An arginine on a helix, long, flexible and positively charged, stood out at the site where a nanobody was modelled against the DNA-binding protein DRN27_05060. The site also offered helical leucines, glutamines and a methionine, and a loop with a second arginine and exposed backbone. All structures and changes in binding described here were computed, not measured.

Target sequence: MDEELEKLRKKRIQELQQEEQLQQSMEGQEEQQKQFEEQKKMILRSVLTPKARERLNNIKLARPNICDEIENQLIMLAQSGRLNQKIDDDQLRQLLQRIIPKKRDININIKRR

Starting nanobody sequence: EVQLVESGGGLVQPGGSLTLSCAASGFTVSDYNMAWYRQAPGKKRELVAGIAFPGILIYADSVKGRFTISRDNAKNSVYLQMNSLRAEDTAVYYCAASLDLLLREENILYWGQGTLVTVSS

The two are predicted to dock like this:
Amino acid sequence: MDEELEKLRKKRIQELQQEEQLQQSMEGQEEQQKQFEEQKKMILRSVLTPKARERLNNIKLARPNICDEIENQLIMLAQSGRLNQKIDDDQLRQLLQRIIPKKRDININIKRR
Amino acid sequence: EVQLVESGGGLVQPGGSLTLSCAASGFTVSDYNMAWYRQAPGKKRELVAGIAFPGILIYADSVKGRFTISRDNAKNSVYLQMNSLRAEDTAVYYCAASLDLLLREENILYWGQGTLVTVSS
Repeated sequence: MDEELEKLRKKRIQELQQEEQLQQSMEGQEEQQKQFEEQKKMILRSVLTPKARERLNNIKLARPNICDEIENQLIMLAQSGRLNQKIDDDQLRQLLQRIIPKKRDININIKRR
Repeated sequence: EVQLVESGGGLVQPGGSLTLSCAASGFTVSDYNMAWYRQAPGKKRELVAGIAFPGILIYADSVKGRFTISRDNAKNSVYLQMNSLRAEDTAVYYCAASLDLLLREENILYWGQGTLVTVSS
């Protein structure tokens, strides 16, 4: 009977330790993500012209994964300390056109004037 | 066949200047992210300068303000103007081409053979 009570106590202690480790890991992960998101906003504001940011935000509504990828590359480039200029609207447009694949439209003919 | 051929390396005194050239064949330099890497004896190869599509200029902090990368599309060539040279700029300099915007070393598609730059009294 005392052996069964000791097993139950050990099991409960183990469960509490596992819960504490999981909670600490999740709290650390959430804080890192919040810091990264704040840095991301600051970095993008510092490396994109206002017009480039507007274009990116407009396209992001329709193509969030592609825009997130270009944002992440620009952030990594800026954080390396190597970016020597703000990215203007035309440069961003060209980068997006290279990354965004053109869809093939069914039953649409291109006509020249 | 793709080829990158560097030239212009040599011995120069501290404070001097040197221009490196990289002639490309087998591809169009304006369609690629082009870079200069360097490797000093006993050190890791490091990115020095880049001109990434569609004209984004990249410089290592250690060379910013002293080095200028440029491109001549008519000659299909990339250049590195090196001014105010220091002893720590002594290295083998490599021309490199990539499709990676970050010009990461592991994503370089084509490397040149290298040209030696020695900065010494």

Numbering runs sequentially along each chain, without an antibody scheme. At the start, CDR2 supplied much of the interface. Binder F53 lay against target Q94 and the helical arginine, R98, while binder P54, I56 and I58 covered a surface including target L77, I87 and L95. The backbones of binder L57 and Y59 paired with those of target N84 and R82. From CDR3, L102 reached target M76 and L77, and in the framework, L47 leaned on target R82 and K64 hydrogen-bonded to the backbone of target G81. Each candidate was built on and compared with the best design so far, the template.

The first candidate, bearing F53D and I56W, was predicted to stick to the target less well than the starting nanobody. The ring of F53 had rested on target Q94 and R98, and I56 on target I87. No reliable pose emerged for the candidate. Exchanging a broad ring for a short acid may have cost packing, or tryptophan may have crowded its site, but the effects could not be separated.

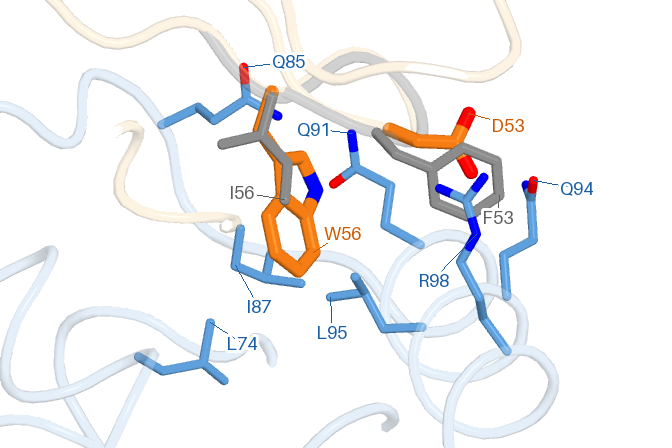
F53D and I56W laid onto the template's pose near target I87, Q94 and R98, with old side chains gray, new ones orange and target residues blue. Throughout, dashed lines are the polar contacts of just the one model drawn; the text counts only contacts that most of the models share.

Carrying D31Q and L102M, the binder was expected to attach less firmly. In the template, D31 of CDR1 had hydrogen-bonded through its backbone to target R98, and L102 had covered target M76 and L77. Glutamine retains that backbone and methionine is still hydrophobic, so the cause was not obvious, and the modelled complex was too uncertain to reveal it.

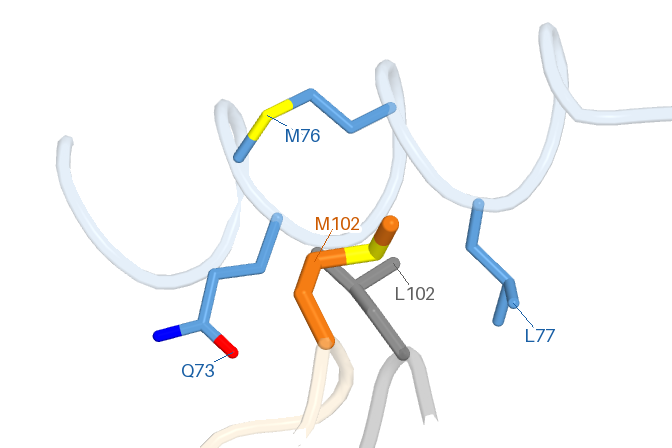
L102M beside target Q73, M76 and L77.

Grafting Y59L onto the template improved its predicted grip. Leucine did what tyrosine had done at this CDR2 position, pairing its backbone with that of target R82 and resting against target N84. The contacts therefore did not explain the gain, although they showed that the aromatic ring was dispensable for making them. This candidate became the template.

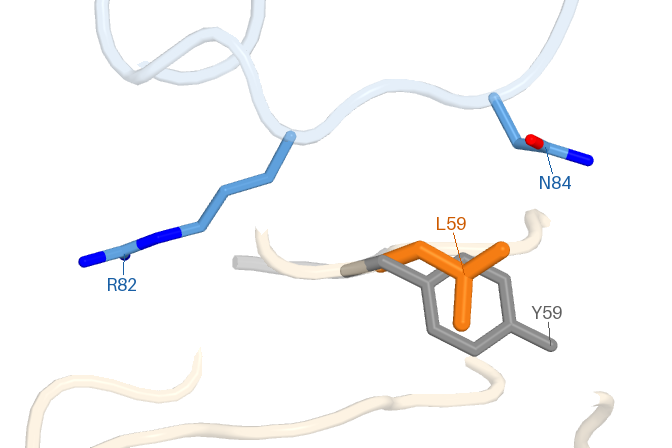
Y59L next to target R82 and N84.

The binder bearing D31F and I58W was computed to stick far worse than the template. D31 had offered its backbone to target R98, and I58 had been tucked against target L77 and R82. The candidate could not be placed with confidence. An indole may have been too large for the space between that helix and loop, though the loss of negative charge near R98 could also have contributed.

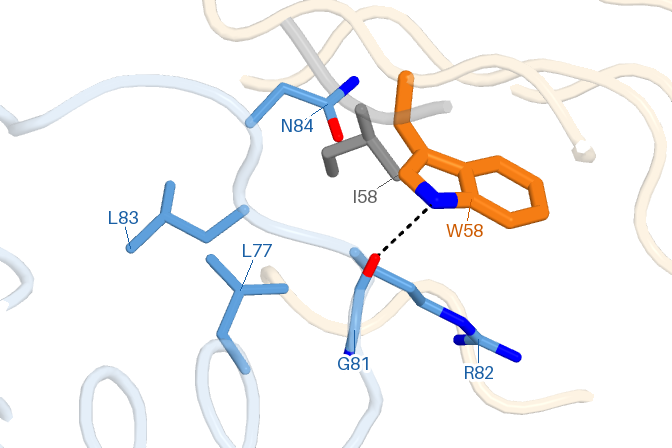
I58W among target L77, G81, R82, L83 and N84.

With G55N, the binder was predicted to attach far more firmly. The CDR2 glycine had only grazed target Q91, whereas asparagine lay against it and formed a hydrogen bond. Amides can both donate and accept hydrogen bonds, which makes asparagine a natural partner for glutamine. That pairing apparently outweighed a lost contact between binder I56 and target L95, and G55N joined Y59L in the template.

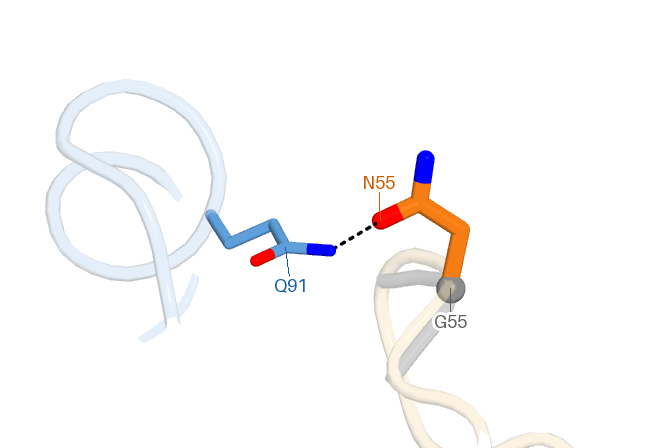
G55N and target Q91.

Introducing P54S and L101R greatly loosened the modelled grip. P54 had sat against target Q91, Q94 and L95, and L101 of CDR3 against target L77. Without a trustworthy new pose, only chemistry offered an explanation. Serine gives up the rigidity and nonpolar ring of proline, while arginine brings a charge to a hydrophobic patch where shedding water would be costly. Either could have done the damage.

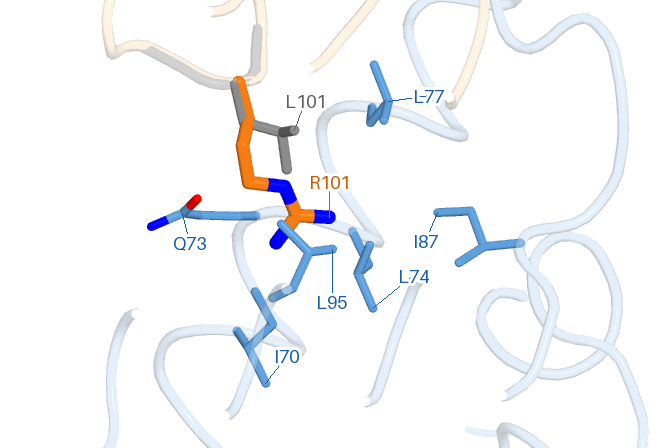
L101R laid onto the template's pose, with target L74, L77, I87 and L95.

A candidate bearing I56Q and L101M was predicted to stick worse than the template. Residue 56 left target I87 for L77 and R82, hydrogen-bonding to the arginine. Residue 101, formerly against target L77, now also met Q73, L74 and L95 and made a backbone hydrogen bond to Q73. But the whole binder had shifted: its F53 moved from target Q94 and R98 to I87 and Q91, and its L47 came off target R82. The new contacts seemed a poor exchange for the original seating.

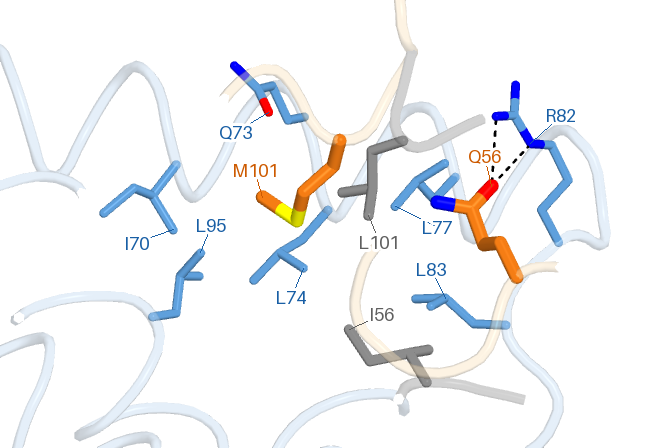
I56Q and L101M with target Q73, L74, L77, R82 and L95.

Carrying N33D and I58L, the binder was expected to hold on more firmly. N33 in CDR1 had lacked a steady partner, but aspartate formed a salt bridge with target R98, while the backbone bond from binder D31 to that arginine disappeared. Leucine at 58, branching farther from the backbone than isoleucine, kept target L77 and R82 and also reached L83. Binder L101 gained target L95 as well. Charge pairing and improved hydrophobic fit were both plausible causes, and the two changes entered the template together.

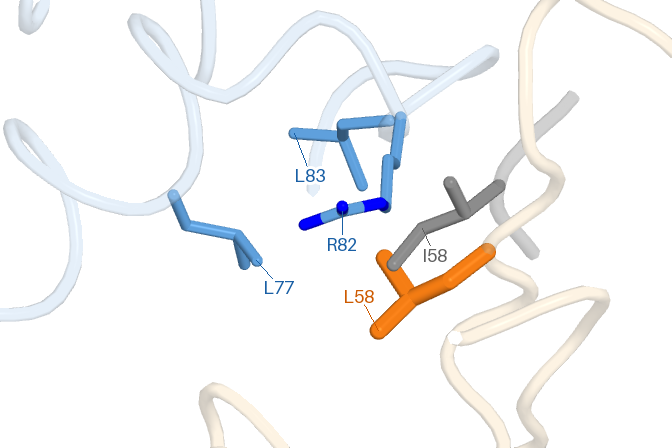
I58L against target L77, R82 and L83.

Putting F53L into this template sharply weakened its predicted grip. Phenylalanine had spread across target Q94, L95 and R98, whereas leucine merely brushed the last two. Nearby, binder N55 now bonded to target Q91 through backbone instead, and binder I56 lost its contact with Q91. A new backbone bond from binder L99 to target R98 did not compensate. Because this change came alone, it argued that hydrophobicity was not enough at 53, and that the reach and flat face of the phenyl ring mattered.

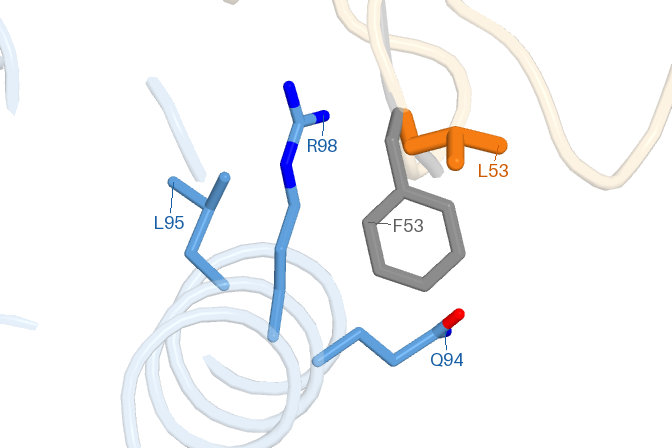
F53L facing target Q94, L95 and R98.

The binder bearing L57Y was computed to stick about as well as the template, which was retained. The CDR2 leucine by now only skimmed target R82, L83 and N84, and tyrosine did no more than skim R82 and L83. Binder I56 lost its contact with target Q91 at no evident cost. The side chain at 57 probably bore little of the load.

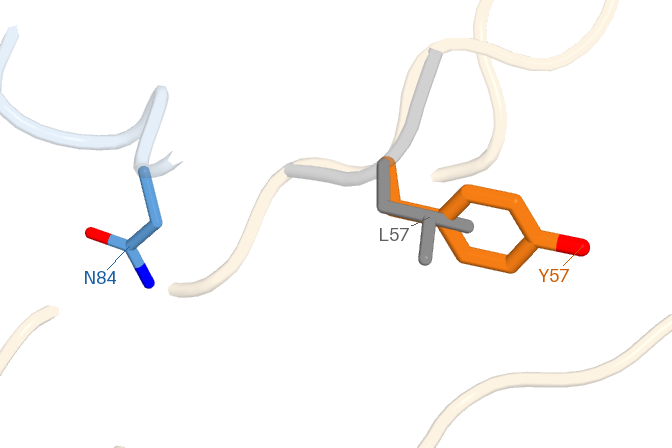
L57Y near target N84.

With P54V and L102Y, the binder was predicted to attach far less firmly. Proline had lain against target Q91 and Q94, but valine met Q94 and L95, and the hydrogen bond from binder N55 to target Q91 was lost. Tyrosine kept the hold of L102 on target M76 and L77, and also lay against Q73 and bonded to its backbone. Binder L99 gained a backbone bond to target R98. Proline may have shaped CDR2 so that N55 met its partner, although a penalty from the bulkier tyrosine could not be excluded.

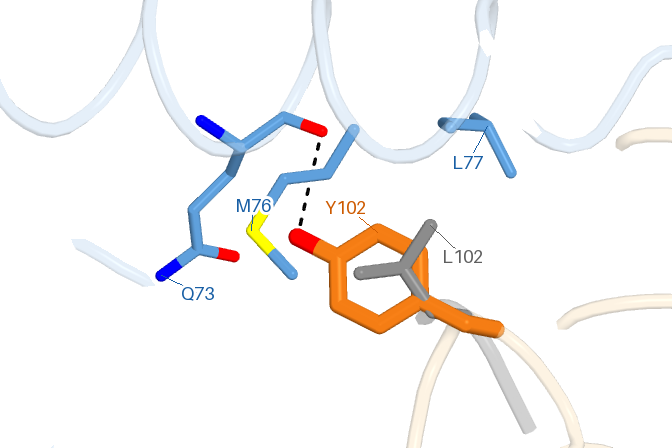
L102Y alongside target Q73, M76 and L77.

Grafting L99V onto the template left its modelled grip essentially unchanged. Leucine at this CDR3 position made only glancing contact with target R98, and so did the shorter valine. There was presumably little packing to lose, and the change was not kept.

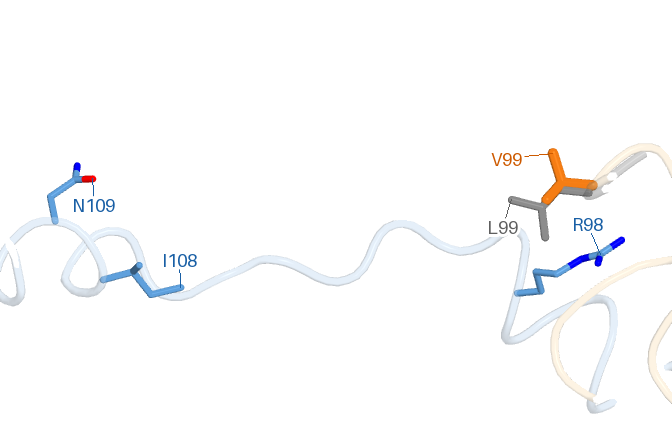
L99V with target R98, I108 and N109.

The candidate bearing L99R was expected to stick about as well as the template. Where leucine had grazed target R98, arginine placed a like charge close to it. Repulsion might have been anticipated, but a flexible side chain at the rim of an interface can stay hydrated, which may have softened it. The template kept its leucine.

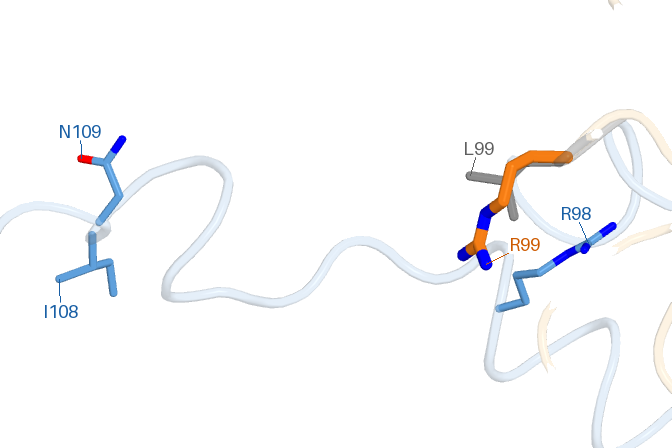
L99R with target R98, I108 and N109.

Carrying F53W and L57I, the binder was computed to attach much less firmly. Tryptophan stayed on target Q94 and R98 and added a backbone bond to R98, but lacked the contact that phenylalanine had made with L95. Isoleucine engaged target N84 more closely than leucine had, including a bond between their backbones. Other contacts appeared too, yet binder P54 and I56 both came away from target Q91. Since 57 had tolerated tyrosine, an oversized ring at 53 was the likelier cause, though it was not tested alone.

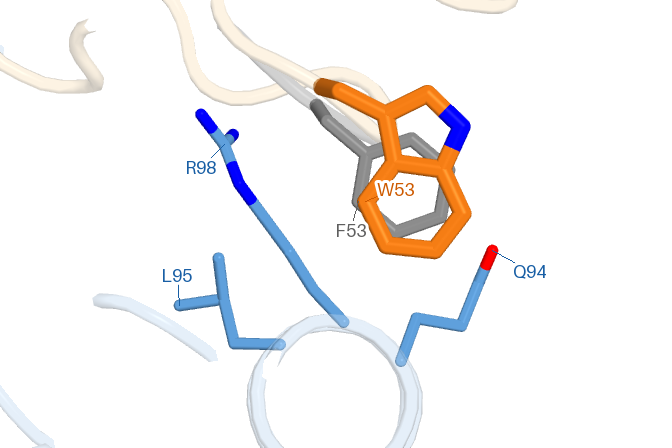
F53W facing target Q94, L95 and R98.

Adding L58A and S98A loosened the predicted grip. Binder residue 98, in CDR3, had no lasting target contact as serine or alanine. L58 had nestled against target L77, R82 and L83, whereas alanine scarcely reached R82. The binder shifted, with its I56 moving onto target L77 and L83 as if to fill the vacancy, and its L47, F53 and P54 lost target R82, R98 and Q94, respectively. This pointed to the missing leucine, without isolating it.

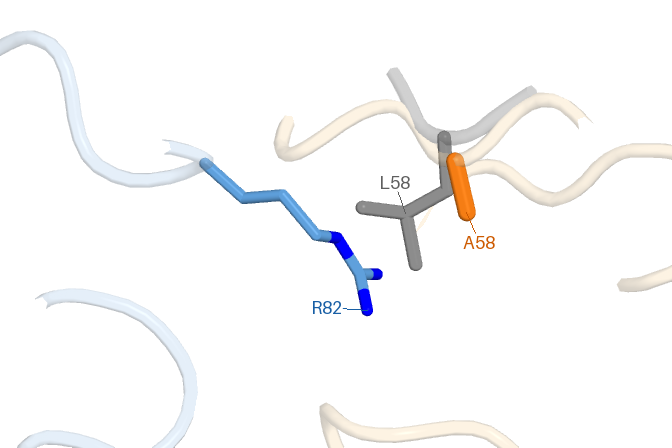
L58A near target R82, with the old binder laid onto the new pose.

The binder bearing Y110N was predicted to stick about as well as the template. Neither tyrosine nor asparagine at this CDR3 position made a persistent contact with the target, which probably explained why so different a side chain mattered so little. The change was not carried forward.

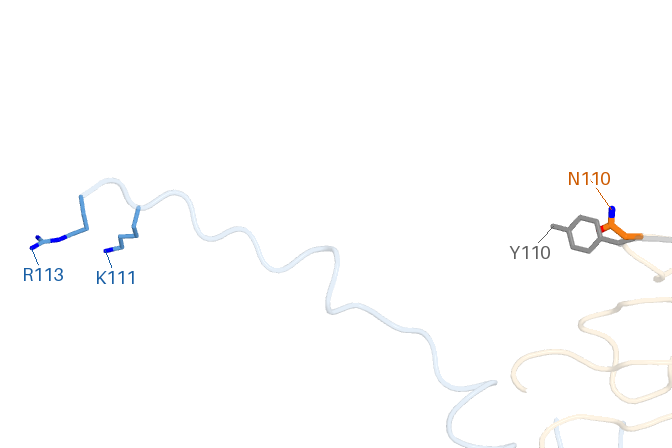
Y110N with target K111 and R113.

With L99H, the binder was expected to attach with roughly equal firmness, and the template stood. Histidine, like leucine, only brushed target R98. Together with valine and arginine, it suggested that this position was largely indifferent to shape and polarity.

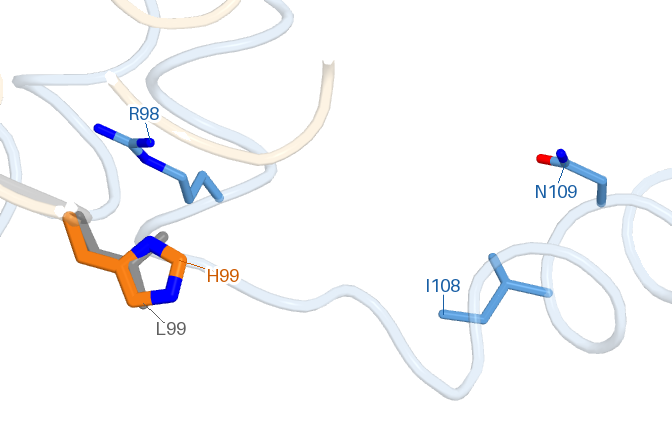
L99H with target R98, I108 and N109.

The best design overall carried N33D, G55N, I58L and Y59L. It was predicted to bind far better than the starting nanobody, and its interface was modelled with confidence.

Final nanobody sequence: EVQLVESGGGLVQPGGSLTLSCAASGFTVSDYDMAWYRQAPGKKRELVAGIAFPNILLLADSVKGRFTISRDNAKNSVYLQMNSLRAEDTAVYYCAASLDLLLREENILYWGQGTLVTVSS

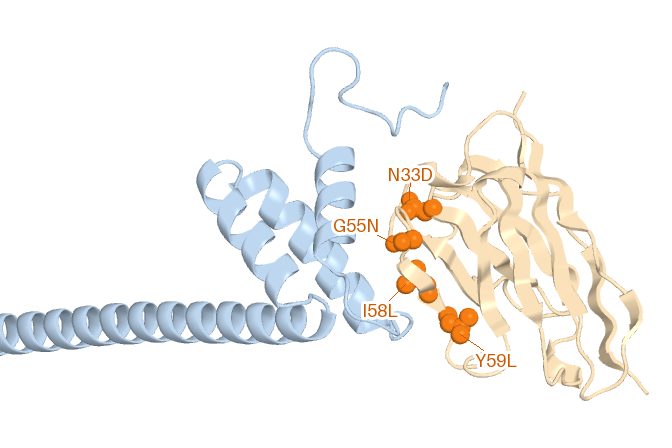
The whole final complex, with the target pale blue, the binder pale orange and the side chains of N33D, G55N, I58L and Y59L as orange spheres.

The predictions favored a binder whose CDR2 fitted the target closely. The clearest evidence, from single changes, was for phenylalanine at 53 across target Q94, L95 and R98, asparagine at 55 hydrogen-bonding to target Q91, and leucine over tyrosine at 59, where the backbone paired with target R82. Paired changes supported, less directly, an aspartate at 33 opposite target R98, a proline at 54, and a medium-sized aliphatic side chain at 58 against target L77, R82 and L83. Binder I56, L101 and L102 completed the hydrophobic cover over target M76, L77, I87 and L95, while framework L47 and K64 held the target's loop.

The predictions disfavored replacing the phenyl ring at 53 or the proline at 54. They also went against candidates with a very large or very small residue at 58, or with departures from the branched aliphatic side chains at 56, 101 and 102, although those changes always came in pairs. Positions 57, 99 and 110 accepted the single changes tried and gave nothing in return. New contacts did not improve predicted binding when they came with a shifted pose or the loss of the central packing at 53.